Engineer: The target is an ArnR1-like winged helix-turn-helix domain-containing protein from the TACK group: MSAVVDETHAVARKILARLSVEPLHVRDVWKLAVQDSCGVRKAVTVFYWLRDQGFIRKTCQDYCAPYELTEKGRHFYIALN

The starting antibody Fv, with heavy (HC) and light (LC) chains each numbered sequentially, is: VH: QVQLQQSGAELVRPGTSVKISCKASGYDFTESWMGWVKQRPGHGLEWIGDIFPLVNLINYNEKFKGKATLTADTSSSTAYMQLSSLTSEDSAVYFCATVGLLDSYWGQGTTLTVSS VL: DIQMTQSSSSFSVSLGDRTTITCKASEDIKKKLAWFQQKPGNAPRLLISGASDLQTGVPSRFSGSGSGKDYTLSITSLQTEDVATYYCQQDKNDLLTFGGGTKLEIK

Backbone model:
Amino acid sequence: MSAVVDETHAVARKILARLSVEPLHVRDVWKLAVQDSCGVRKAVTVFYWLRDQGFIRKTCQDYCAPYELTEKGRHFYIALN
Amino acid sequence: QVQLQQSGAELVRPGTSVKISCKASGYDFTESWMGWVKQRPGHGLEWIGDIFPLVNLINYNEKFKGKATLTADTSSSTAYMQLSSLTSEDSAVYFCATVGLLDSYWGQGTTLTVSS
Amino acid sequence: DIQMTQSSSSFSVSLGDRTTITCKASEDIKKKLAWFQQKPGNAPRLLISGASDLQTGVPSRFSGSGSGKDYTLSITSLQTEDVATYYCQQDKNDLLTFGGGTKLEIK
Repeated sequence: MSAVVDETHAVARKILARLSVEPLHVRDVWKLAVQDSCGVRKAVTVFYWLRDQGFIRKTCQDYCAPYELTEKGRHFYIALN
Repeated sequence: QVQLQQSGAELVRPGTSVKISCKASGYDFTESWMGWVKQRPGHGLEWIGDIFPLVNLINYNEKFKGKATLTADTSSSTAYMQLSSLTSEDSAVYFCATVGLLDSYWGQGTTLTVSS
Repeated sequence: DIQMTQSSSSFSVSLGDRTTITCKASEDIKKKLAWFQQKPGNAPRLLISGASDLQTGVPSRFSGSGSGKDYTLSITSLQTEDVATYYCQQDKNDLLTFGGGTKLEIK
């Protein structure tokens, strides 16, 4: 398995773990990056990759709305564990 | 298809400032990292910094803090890099490039010549 | 800062031969390494990400390997269009750094 995929999944798992507890704003991703020492650029990149894959979505149309797990995202999170 | 079109070559005097633009199309500019790279003969490639336009989040190479200022205009999908207090050391080709997980798209480069 | 060293600045290689280009990081970068190809007058082109993940459209004669601090780019059956300068780049953290480059020339 490629190192890019492994890193993406490791960062995704941490973001999804937080989303399994409560919705997240993109600004909360910065806190995750600090805690995990993966860097803000990769954490933010993986966050939006999760959205593009349909694993997370905004809770409403508001520009600043937090994101929540989709059903597809819950299945993906389970598969990562 | 992704395209990054940079502004044209610049010939400027020492001590002035210059602003180089990078107009993006074919992808979501607002929610993607845009990076800037300097290239001089004999010095290879140097990363200057990158910007995430949606929330104006910027990373700088410490070497370029105070020299480079990164901005973005989401309405025109254009990233900018301003270089200040120009010296001959700033003469180089400057590239904008996307910074992604799996791919990297580059502008054509902008040649800056700082001449007294 | 993570420093990236490419010990050879240039090689002369025969067409059809196999060649390798090496890149050493100042610390373990956990395969968070990319290889770029640049021809004169052009922007760099991403060849490989994640140490070994070949980009779409890059010929299969290119491959990457390595772990820890030590990484290699291999080109089998060298072609004339492979004459270029090759750079490694690490992306372990927010501070991206490049190696100094290795120029391939044809004998």

Analyst: All structures and binding changes here are computed rather than measured, and each outcome reflects how a prediction model rates the interface.

Engineer: What does HC V55T with LC D91R do?

Analyst: It ranks worse than the start. LC D91 forms a salt bridge and a backbone hydrogen bond with target K42, whereas arginine only grazes it. HC 55 loses a faint contact with target V26. Placing a positive charge beside a lysine is the likelier cause.

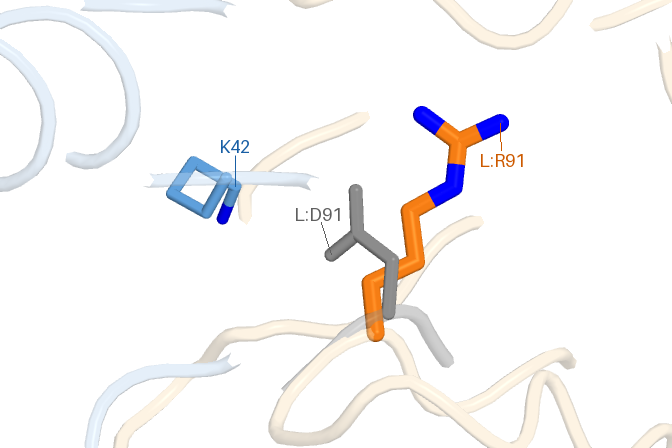
LC D91R beside target K42, with the old side chain gray, the new one orange and target residues blue. The close-ups each come from a single predicted structure, whose polar contacts are dashed; the text counts only contacts that most of the models share.

Engineer: And HC F52G with LC G50N?

Analyst: That is expected to reduce affinity sharply. HC F52 rests against target V44 and Y48, while LC G50 just brushes target A3 and V4. The variant cannot be placed reliably, but removing the ring plausibly leaves a hydrophobic gap.

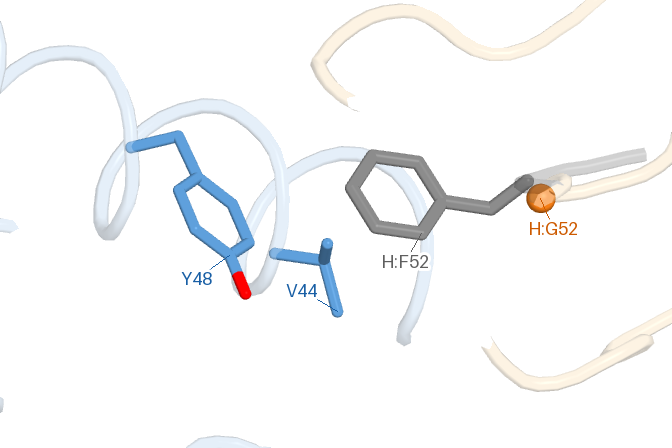
HC F52G laid onto the earlier pose, with target V44 and Y48.

Engineer: How does HC D50R/V55T fare?

Analyst: It ranks far worse, with no trustworthy binding mode. HC D50 in CDR-H2 pairs with target R41, so an arginine there could bring both repulsion and crowding. V55T's share is unknown.

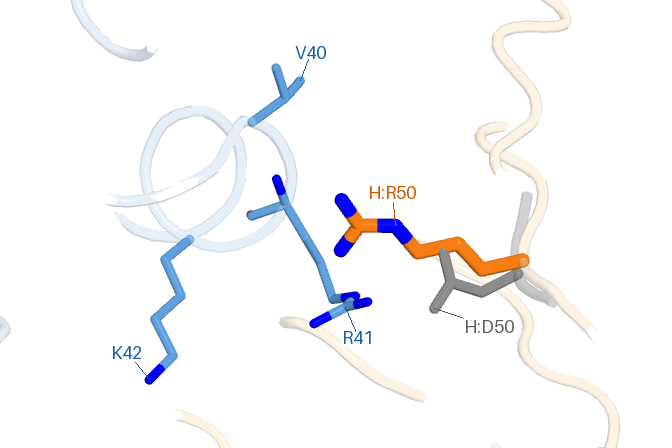
HC D50R laid onto the earlier pose, with target V40, R41 and K42.

Engineer: What about HC F52Y with LC S49K/N93S?

Analyst: It is predicted to impair binding. Tyrosine adds a hydroxyl to the ring that meets target V44 and Y48, and lysine puts a charge at a framework position near target V4. LC N93 has a backbone hydrogen bond to target R41, but the variant's pose is too uncertain to show what survives.

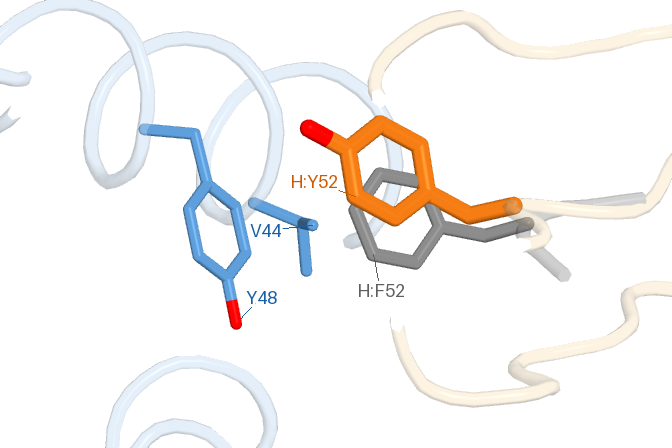
HC F52Y with target V44 and Y48.

Engineer: And HC L57E with LC S49H?

Analyst: The pair is expected to hurt badly, and no dependable pose emerges. HC L57 lies against target W30 and V40, a nonpolar patch that probably suits a carboxylate poorly. Histidine also adds bulk near target V4.

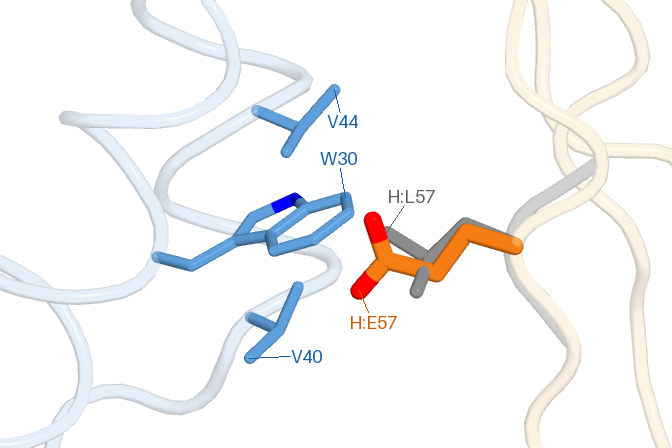
HC L57E laid onto the earlier pose, with target W30, V40 and V44.

Engineer: What happens with HC L54F and LC L96R?

Analyst: The variant is far inferior by the score. HC L54 touches target Y48 and Y63, and LC L96 sits against target R41. The new arrangement is unresolved, though a rigid ring may fit poorly and the arginine may repel R41.

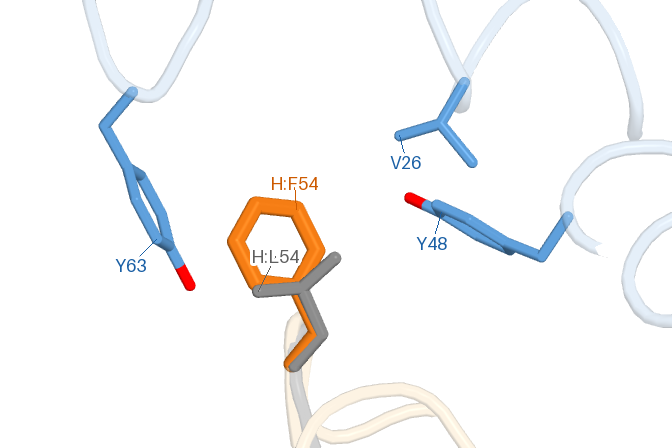
HC L54F laid onto the earlier pose, with target V26, Y48 and Y63.

Engineer: And HC L54F/L57Y with LC L96I?

Analyst: It ranks much worse, again without a reliable pose. Two CDR-H2 leucines become aromatics, perhaps too bulky beside target Y48, Y63 and W30. Isoleucine also changes the shape presented to target R41, so blame cannot be assigned.

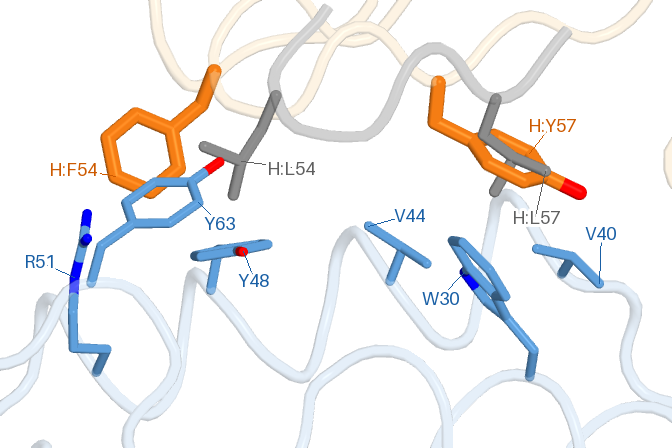
HC L57Y and L54F with target W30, V40, V44, Y48, R51 and Y63.

Engineer: How about LC S49G/D53I?

Analyst: That is expected to reduce affinity. LC 53 trades a hydrogen bond with target S2 for nonpolar contact with target V4, which LC 49 no longer reaches. Elsewhere, HC V55 gains a backbone hydrogen bond to target R27, but LC D91 loses its backbone bond and packing with target K42. The lost polar contacts seem to outweigh the gains.

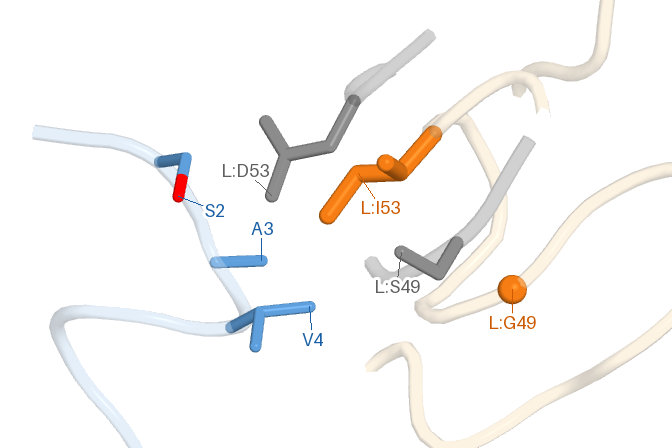
LC D53I and S49G with target S2, A3 and V4.

Engineer: What does HC D50Q/L101S give?

Analyst: It is predicted to impair binding severely. Glutamine removes the charge paired with target R41, and serine removes most of the CDR-H3 side chain covering target T45 and W49. With no credible pose, either could be responsible.

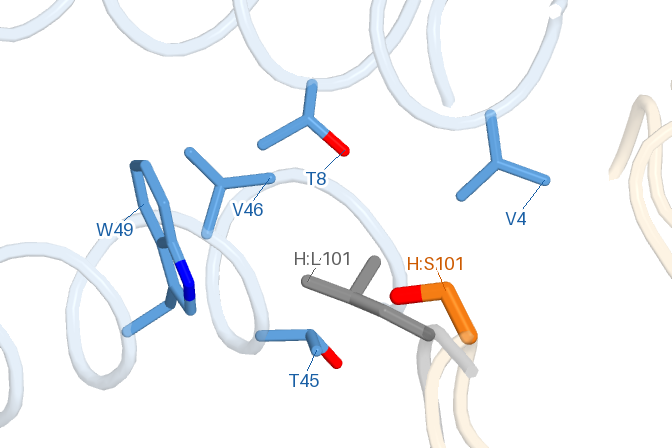
HC L101S laid onto the earlier pose, with target V4, T8, T45, V46 and W49.

Engineer: And HC D28V/L57V/L101R?

Analyst: It ranks worse. HC 28 makes no lasting contact either way. The shorter HC V57 keeps target W30 but loses V40, and HC R101 gives up target T45 and W49. LC D91 also loses its backbone bond and packing with target K42. As with serine, this suggests that HC 101 favors a hydrophobic residue.

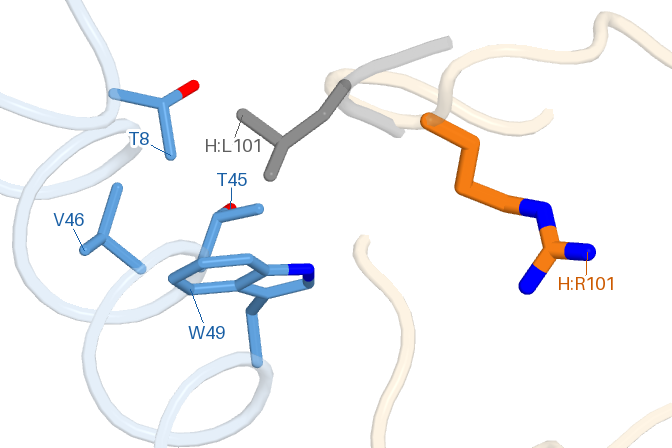
HC L101R with target T8, T45, V46 and W49.

Engineer: What about LC K32N/N93T?

Analyst: It is expected to enhance affinity and becomes the running best. LC 32 exchanges a salt bridge with target E7 for a hydrogen bond to target K42. LC 93 goes from a backbone hydrogen bond with target R41 to a glancing contact. A neutral amide may suit the vicinity of K42 better than lysine, though neither mutation is tested alone.

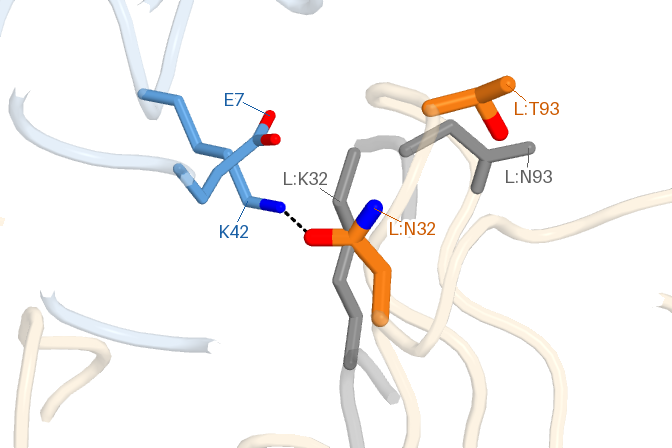
LC K32N and N93T with target E7 and K42.

Engineer: On that background, how does HC D28N/F52I do?

Analyst: It is far inferior to the running best by the score. HC I52 keeps target V44 but loses Y48. HC N28 gains only a faint contact with target R51, and HC L54 picks up target Y63. Every replacement of F52 so far ranks lower, which hints that its ring fits particularly well.

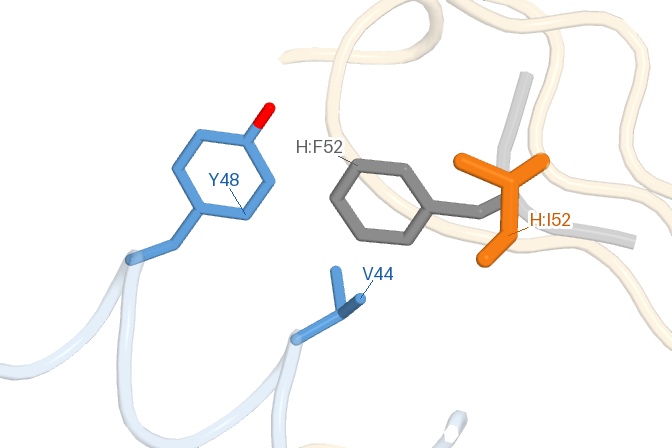
HC F52I with target V44 and Y48.

Engineer: And HC L54K with LC K30N?

Analyst: The pair is predicted to improve binding and is carried forward. HC 54 swaps contact with target Y48 for a salt bridge to target D52. LC 30, previously without a stable contact, hydrogen-bonds to target S37.

The pose shifts, bringing HC F52, V55 and L101 against target T45, Y48 and K42, respectively. HC E31 loses its salt bridge to target R51, while LC K31 and N32 let go of target A3 and K42. The gain could come from the new polar pairs or from the repositioning.

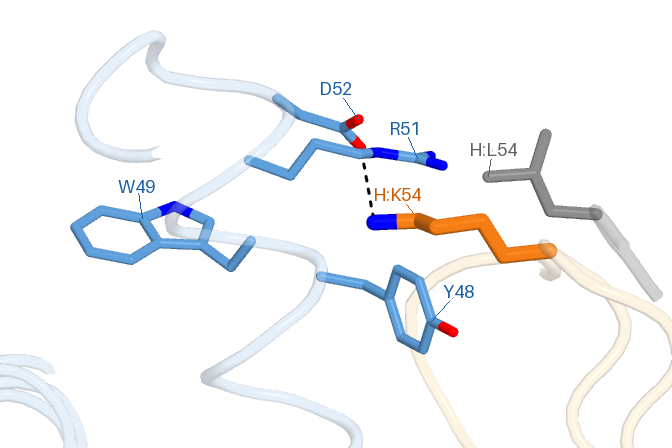
HC L54K, with the old binder laid onto the new pose, beside target Y48, W49, R51 and D52.

Engineer: What does HC D50I/V55L/L102Y do?

Analyst: It ranks better and becomes the running best. HC I50 still lies against target R41 without the salt bridge, so that charge pair appears dispensable here. HC 55 moves from target Y48 to V26, and HC 102 narrows from target A3, V4 and E7 to V4 alone.

In another pose shift, HC E31 regains target Y48 and R51, while HC F52 and L57 lose target T45 and V44, respectively. HC K54 leaves target D52 and ends up near the like-charged R51. These mixed changes do not clearly explain the gain.

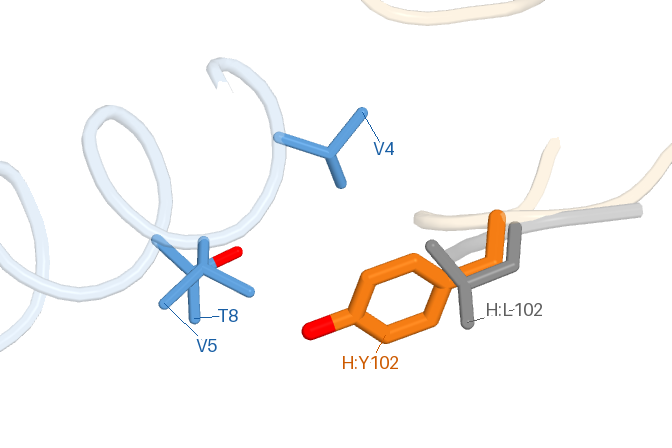
HC L102Y, with the old binder laid onto the new pose, beside target V4, V5 and T8.

Engineer: And HC W33K with LC S49E/D91R?

Analyst: It is expected to hurt greatly, and its placement is uncertain. HC W33 in CDR-H1 covers target R41 and V44 and hydrogen-bonds to T45 and the R41 backbone, a combination lysine is unlikely to reproduce. LC D91's backbone binds target R41 and K42, so the variant adds two positive charges near basic residues, plus an acid near target V4.

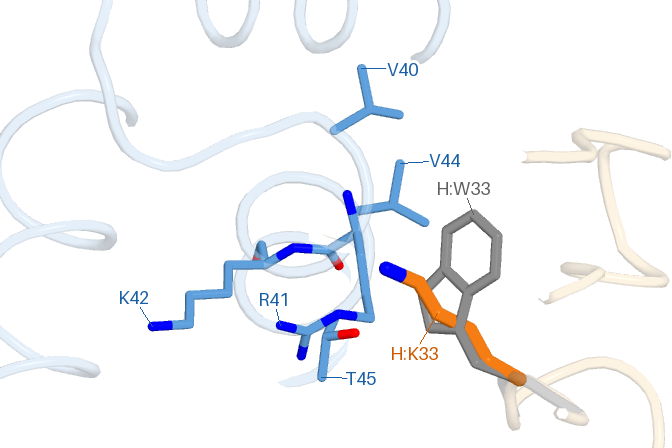
HC W33K laid onto the earlier pose, with target V40, R41, K42, V44 and T45.

Engineer: Which design is best overall?

Analyst: The one carrying HC D50I/L54K/V55L/L102Y and LC K30N/K32N/N93T. It ranks far better than the start and has a confidently predicted interface: VH: QVQLQQSGAELVRPGTSVKISCKASGYDFTESWMGWVKQRPGHGLEWIGIIFPKLNLINYNEKFKGKATLTADTSSSTAYMQLSSLTSEDSAVYFCATVGLYDSYWGQGTTLTVSS VL: DIQMTQSSSSFSVSLGDRTTITCKASEDINKNLAWFQQKPGNAPRLLISGASDLQTGVPSRFSGSGSGKDYTLSITSLQTEDVATYYCQQDKTDLLTFGGGTKLEIK

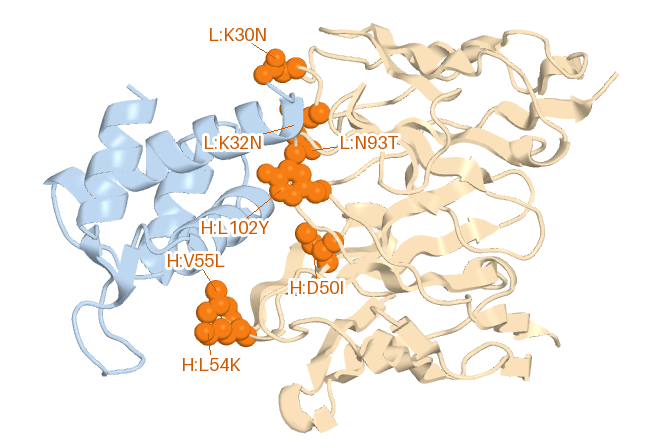
The whole final complex, with the target pale blue, the binder pale orange and side chains that differ from the start as orange spheres.

Engineer: What does this target want from a binder?

Analyst: The predictions favor covering the helix face from target R41 to W49 with nonpolar side chains. HC W33, I50 and V99 surround R41, HC F52 spans V44 and Y48, and HC L101 covers T45 and W49. Nearby, HC L55, L57 and Y102 meet target V26, W30 and V4, respectively.

They also favor acidic or neutral polar partners around target R41 and K42, where LC N32, D91, T93 and D94 supply hydrogen bonds, many involving backbone. At the edges, HC E31 pairs with target R51 and LC D53 with target S2.

They disfavor positive charges at HC 33 and 50 or LC 91 and 96, replacing HC F52, polar residues at HC 101, and an acid or bulky ring at HC 57. Salt bridges alone are a poor guide, since the best design gives up several. Every variant combines mutations, so these preferences remain inferences.